# Nanobody variants against a DUF305 domain-containing protein

Target, a DUF305 domain-containing protein from Burkholderiales: MPPAMMSKDSQNMKMDQHSTAMHKSMMSGMDDMKKLPMSGDVDRDFAVMMRAHHQQGVNMAETQLLHGKSAEMKAMAKNIIKAQKKEIAKFDQWLAKQSTR

Starting nanobody (VHH): QVQLVESGGGLVQAGGSLRLSCAASGSISHDYVVGWYRQAPGKQRELVAAILSNGSINYADSVKGRFTISRDNAKNTVYLQMNSLKPGDTAVYYCNLIRPSGDDVPDYWGQGTQVTVSS

The two are predicted to dock like this:
Amino acid sequence: MPPAMMSKDSQNMKMDQHSTAMHKSMMSGMDDMKKLPMSGDVDRDFAVMMRAHHQQGVNMAETQLLHGKSAEMKAMAKNIIKAQKKEIAKFDQWLAKQSTR
Amino acid sequence: QVQLVESGGGLVQAGGSLRLSCAASGSISHDYVVGWYRQAPGKQRELVAAILSNGSINYADSVKGRFTISRDNAKNTVYLQMNSLKPGDTAVYYCNLIRPSGDDVPDYWGQGTQVTVSS
Repeated sequence: MPPAMMSKDSQNMKMDQHSTAMHKSMMSGMDDMKKLPMSGDVDRDFAVMMRAHHQQGVNMAETQLLHGKSAEMKAMAKNIIKAQKKEIAKFDQWLAKQSTR
Repeated sequence: QVQLVESGGGLVQAGGSLRLSCAASGSISHDYVVGWYRQAPGKQRELVAAILSNGSINYADSVKGRFTISRDNAKNTVYLQMNSLKPGDTAVYYCNLIRPSGDDVPDYWGQGTQVTVSS
């Protein structure tokens, strides 16, 4: 029998704690970004918003490390964490130089 | 490799409390991802609580409000405070530490610590 003929219930039985955790991480990050205050300075707003976006990417990648089963996807998650944390640090450094919070 | 030893389990009546400890043999830092997992007989291991590298804390819905995860990096120890315990919390509890940017493989699970909650 081809796998595409499996019932939707069989595929839904794989929706477990792990898939739910990834979905929750994504939804929480979207909610957090909606709450960000805008200053009206496009450069400051970009740094704040992109930093928050990157932090959500890190949170999702760490959820993959906690719940994931694929070695390839875990390796990709670690690369994402490394790259995005580096950019977060650059945004933080730039924001700190603006001398105002 | 970091070696992990879980302790603090035992037999407790429903409604009671236990504090689990996870001692790490190596130095840990705030950027490690920390997880407490549990596995009941015949069930898959499930994540109970986690601390992400930015300090954000996540709980499984079944324990939210009752369990508290924490860590003390100076003591290389992670804790799980379990309050209002229910028979459904009966399981072997395991901790794990993940270095997000390292090449460590979290294939080693200690023997865990048994928590048994009587009705």

The site was a helical surface where target Leu65, Leu66 and Ile81 lay among charged residues, including Glu62, Lys78 and Lys85. All structures and binding effects were computed, not measured. Numbering is sequential along each chain, and edited residues are always the binder's.

Variant 1. Asp31→Tyr altered a CDR1 residue that grazed target Lys85, and Ile98→Val shortened a CDR3 side chain packed on target Leu65 and Leu66. The pair was predicted to be very harmful, leaving no reliable pose. Reduced cover of the leucines may have contributed.

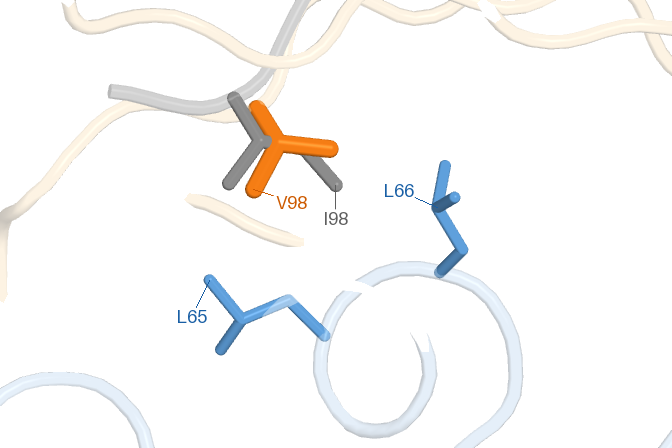
Ile98→Val overlaid on the earlier pose near target Leu65 and Leu66, with the old side chain gray, the new orange and target residues blue. In every panel, a dashed line is a polar contact in that particular model; the description keeps to bonds found in a majority of the models.

Variant 2. The edits were Val33→Tyr, Ser53→Gln, Ile98→Leu and Pro100→Ile. On the target, Val33 had packed on Glu62 and Leu66, Ile98 on both leucines and Pro100 on Ile81, while Ser53 hydrogen-bonded to Glu62 and Lys85. Affinity was expected to fall sharply. No dependable pose emerged, possibly because larger side chains crowded the interface.

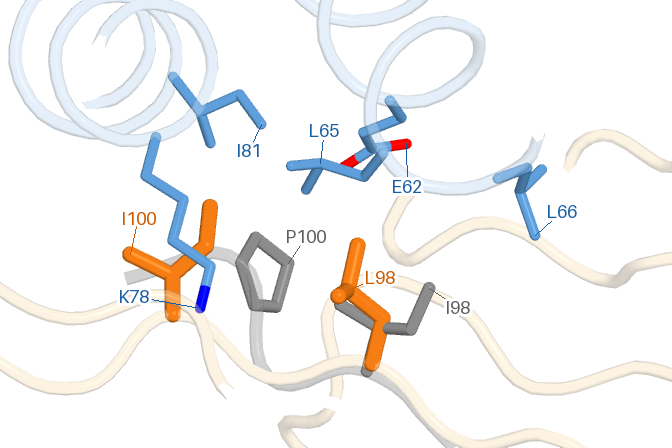
Pro100→Ile and Ile98→Leu overlaid on the earlier pose near target Leu65, Leu66 and Ile81.

Variant 3. Asp103→Lys and Asp104→Tyr changed CDR3 beside target Lys78, which Asp103 brushed and the Asp104 backbone hydrogen-bonded. This was expected to hurt badly, and the pose became uncertain. Making the loop more positive beside a lysine plausibly introduced repulsion.

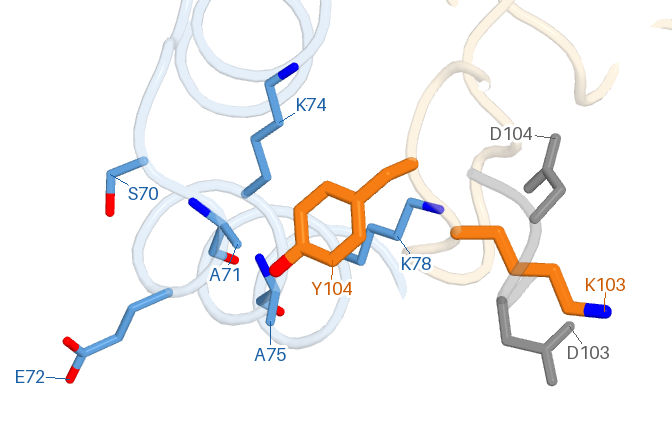
Asp104→Tyr and Asp103→Lys overlaid on the earlier pose near target Lys74 and Lys78.

Variant 4. Asn58→Gln lengthened a CDR2 residue with no steady contact, and Pro100→Ser replaced the ring resting on target Ile81. Predicted to be helpful, both edits were carried into the current lead. Gln58 hydrogen-bonded to target Thr63, while Ser100 hydrogen-bonded to target Glu62 and Lys85 and still packed on Ile81. Glutamine's reach and serine's hydroxyl may both have mattered.

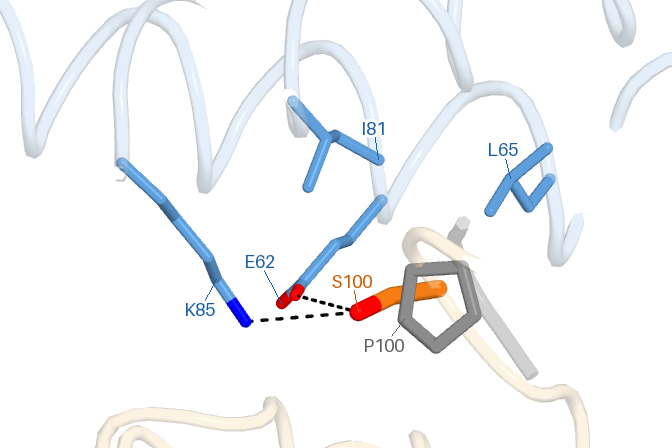
Pro100→Ser with target Glu62, Ile81 and Lys85.

Variant 5. His30→Asn, Gly35→Gln, Ser53→Pro and Ser101→Gly were combined. Ser53 had hydrogen-bonded to target Glu62 and Lys85, whereas His30, Gly35 and Ser101 only skimmed target Lys85, Leu66 and Ile81/Lys82, respectively. The set was expected to reduce affinity greatly and gave no trustworthy pose. Proline lacks both serine's hydroxyl and its backbone NH, making that edit a plausible cause.

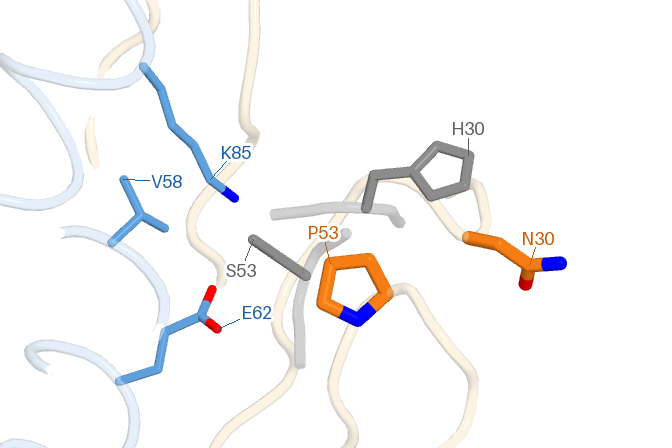
Ser53→Pro and His30→Asn with target Val58, Glu62 and Lys85.

Variant 6. Gln58→Ile removed the amide bonded to target Thr63, and Asp103→Trp enlarged a residue grazing target Lys78. The combination was predicted to be harmful. The pose shifted, and Ile58, unable to form side-chain hydrogen bonds, made only glancing contacts. The Trp103 backbone bonded to target Lys82, but such gains apparently did not offset losses that included binder Asp61's salt bridge to target Lys24.

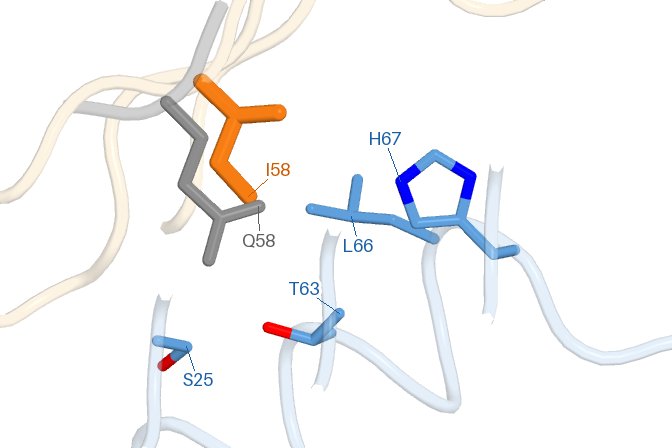
Gln58→Ile with target Thr63, Leu66 and His67.

Variant 7. Asn54→Ala trimmed a CDR2 residue packed on target Gln55, and Gly102→Ala added a methyl group where CDR3 lightly met target Lys78. Together they were expected to enhance affinity, and the variant became the current lead. The Ala102 backbone hydrogen-bonded to Lys78, although Ala54 only brushed Gln55 and binder Ser100 lost its bond to target Lys85. Alanine, being less flexible than glycine, may have steadied CDR3.

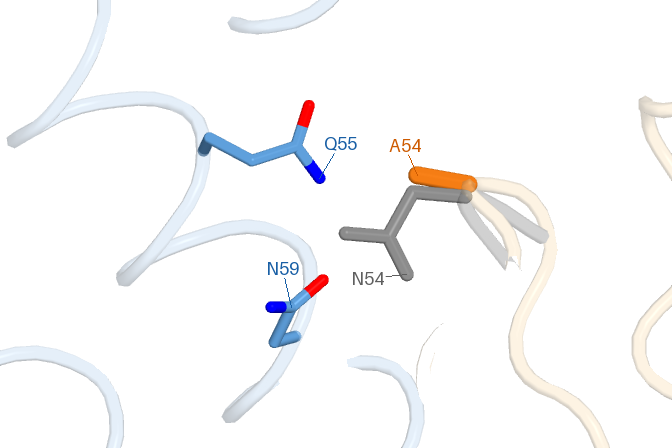
Asn54→Ala with target Gln55 and Asn59.

Variant 8. Ser29→Gly changed a CDR1 residue without steady contacts, and Ser101→Thr one packed on target Lys82. These edits were predicted to be harmless but were not kept. Thr101 preserved the packing, as might be expected of a similar side chain.

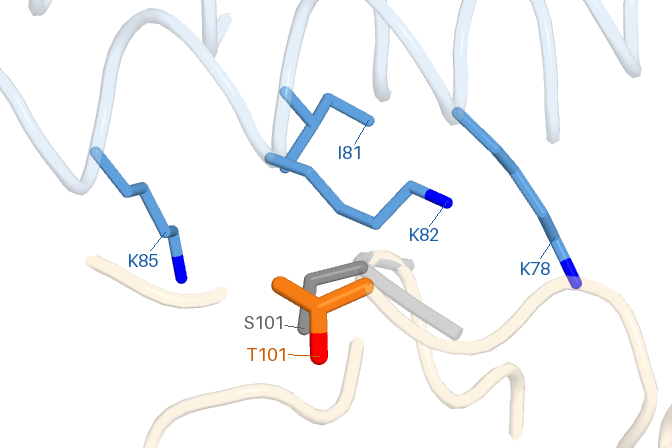
Ser101→Thr with target Ile81, Lys82 and Lys85.

Variant 9. Val33→Ser altered a residue packed on target Glu62 and Leu66, and Ala54→Gln one grazing target Gln55. Expected affinity hardly moved, so the current lead stood. Ser33 largely lost its packing, while Gln54 settled against Gln55 and binder Gln58 bonded to target His67. Gains and losses may have cancelled.

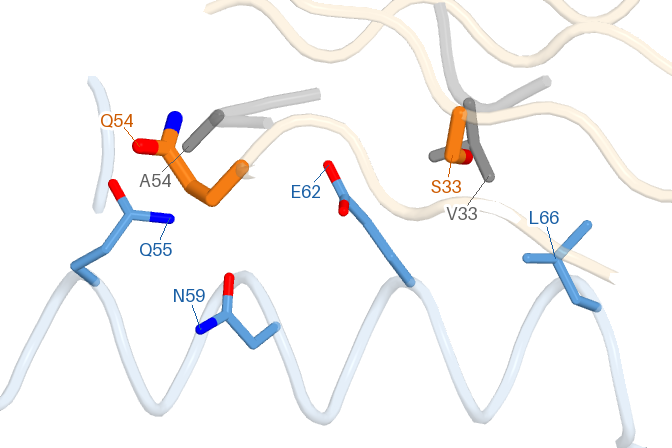
Val33→Ser and Ala54→Gln with target Gln55, Glu62 and Leu66.

Variant 10. The edits were Asp31→Ile, Ser53→Leu, Ser56→Val and Arg99→Ala. In the current lead, Asp31 formed a salt bridge with target Lys85, Ser53 bonded to target Glu62 and Lys85, Ser56 brushed target Asn59, and the Arg99 backbone bonded to target Lys78. A severe loss of affinity was predicted, with no credible pose. Nonpolar replacements probably left the target's charges without partners.

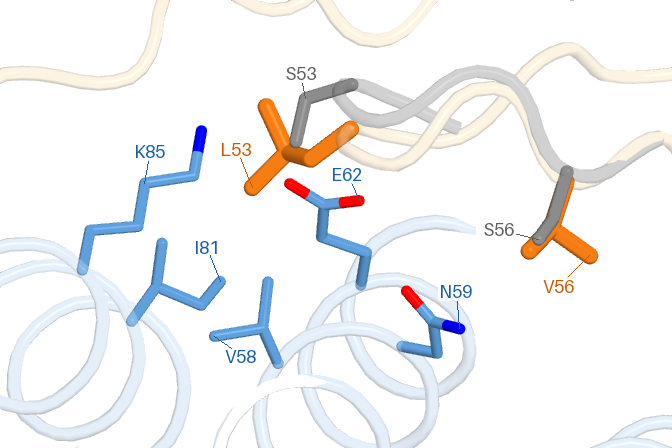
Ser53→Leu and Ser56→Val overlaid on the earlier pose near target Asn59, Glu62 and Lys85.

Variant 11. Ala54→Asn, Gln58→Asn and Ala102→Gly restored starting residues, alongside Ser100→Val. Ala54 had grazed target Gln55, while Gln58, Ser100 and Ala102 hydrogen-bonded to target Thr63, Glu62 and Lys78, respectively. The changes were expected to hurt considerably. Val100 still packed on target Glu62 and Ile81, but those hydrogen bonds vanished, suggesting that packing alone could not replace them.

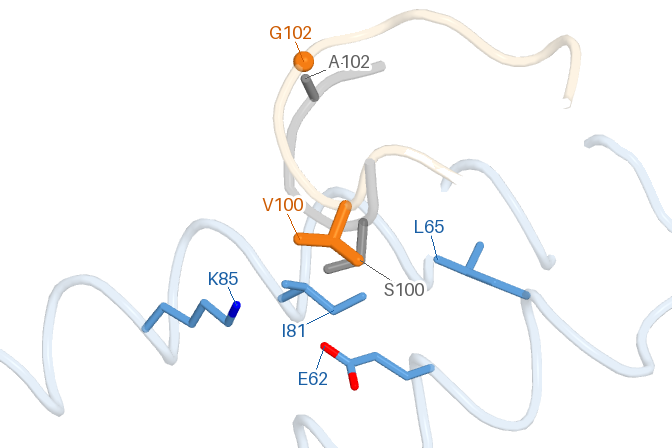
Ser100→Val and Ala102→Gly with target Glu62, Ile81 and Lys85.

Variant 12. Arg99→Tyr changed a residue whose backbone bonded to target Lys78, and Ser100→Arg one that bonded to target Glu62 and packed on Ile81. The prediction was for substantial harm. Tyr99 kept the backbone bond, and Arg100 formed a salt bridge with Glu62 but lay close to target Lys85. That like charge, and the loss of binder Ala102's bond to Lys78, may have outweighed the bridge.

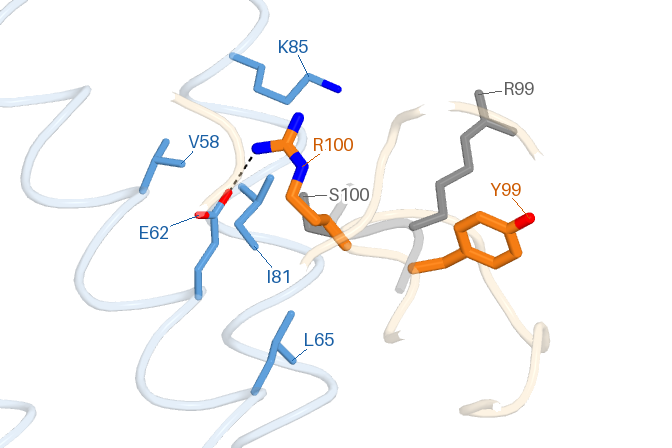
Ser100→Arg and Arg99→Tyr with target Glu62, Ile81 and Lys85.

Variant 13. Leu52→Ile and Ile98→Met reshaped side chains packed on target Asn59/Glu62 and Leu65/Leu66, respectively. They were expected to reduce affinity markedly. Both replacements kept those contacts, but binder Arg99, Ser101 and Ala102 lost their hold on target Lys78 and Lys82. Altered packing may have displaced the rest of CDR3.

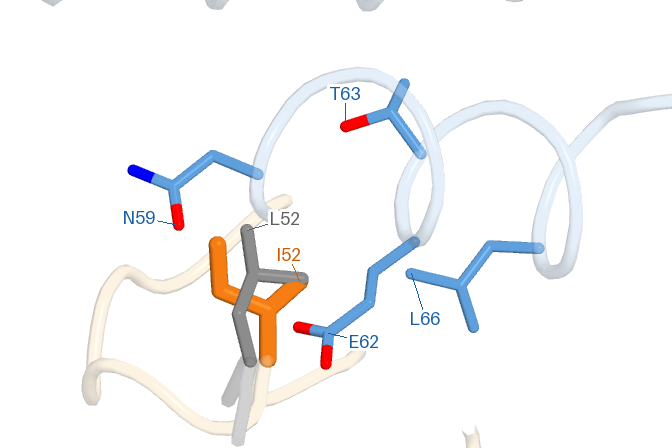
Leu52→Ile with target Asn59, Glu62 and Leu66.

Variant 14. Ser100→Asn replaced the hydroxyl bonded to target Glu62, and Ser101→Gly removed a side chain packed on target Lys82. This pair was predicted to be strongly harmful. Asn100 still bonded to Glu62, but Gly101 made only faint contacts and binder Arg99 lost its bond to target Lys78. Glycine may have loosened the loop, or asparagine fitted less well.

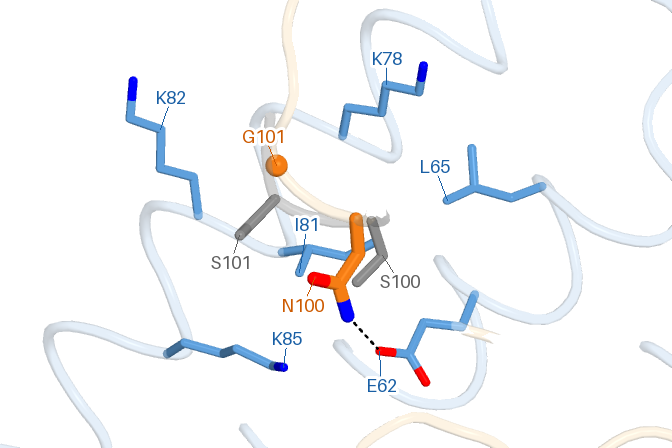
Ser100→Asn and Ser101→Gly with target Glu62, Lys78 and Lys82.

Variant 15. His30→Asn, Ser101→Thr, Pro106→Leu and Asp107→Ser came together. Ser101 had packed on target Lys82, His30 and Asp107 had grazed target Lys85 and Lys78, respectively, and Pro106 had no steady contact. The set was expected to help and entered the current lead. Of the new residues, only Thr101 touched the target, and lightly. Binder Ala54 gained packing on target Gln55 and Gln58 bonded to target His67, but binder Leu52, Ile98 and Arg99 lost contacts. The contacts did not clearly explain the gain.

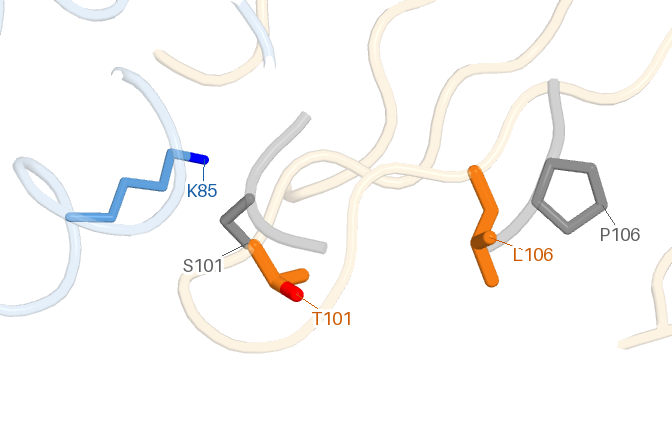
Ser101→Thr and Pro106→Leu near target Lys85, with the old binder overlaid on the new pose.

Variant 16. Ser29→Gly and Val34→Ala shrank CDR1 residues that lacked steady target contacts. They were expected neither to help nor to hurt and were not adopted. Both positions remained out of steady contact, which probably explained the tolerance.

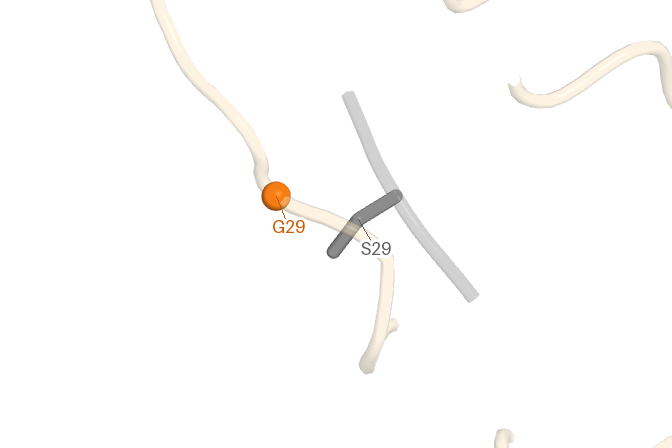
Ser29→Gly, with no target residue close enough to be drawn.

The best design was variant 15, which also carried the edits of variants 4 and 7. It had a confidently modelled interface and was predicted to bind far better than the starting nanobody.

Final sequence: QVQLVESGGGLVQAGGSLRLSCAASGSISNDYVVGWYRQAPGKQRELVAAILSAGSIQYADSVKGRFTISRDNAKNTVYLQMNSLKPGDTAVYYCNLIRSTADDVLSYWGQGTQVTVSS

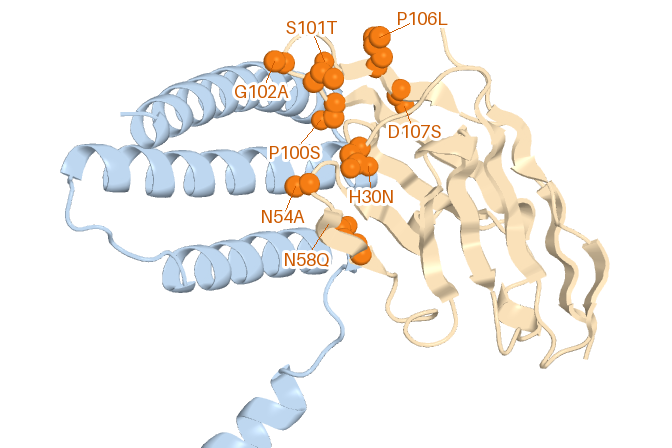
The final complex, with the target pale blue, the binder pale orange and side chains differing from the start as orange spheres.

The predictions favored nonpolar cover for target Leu65 and Leu66, supplied by binder Ile98, Val33, Leu47 and Ala50, with Tyr37 hydrogen-bonding to the Leu66 backbone. Around target Glu62 and Lys85 they favored small hydroxyl side chains, binder Ser53 and Ser100. Binder Gln58 provided a long amide for target Thr63 and His67, and Asp61 a negative charge for target Lys24. In the final CDR3, compact Ala102 and Val105 packed on target Lys85/Lys86 and Lys78/Ile81, respectively.

The predictions disfavored replacing binder Ser53, Ile98 or Ser100, placing glycine at binder position 101, and adding positive charge beside the target's lysines. Binder positions 29, 33, 34 and 54 appeared more tolerant. Because every variant combined edits, these preferences for individual positions remained inferences.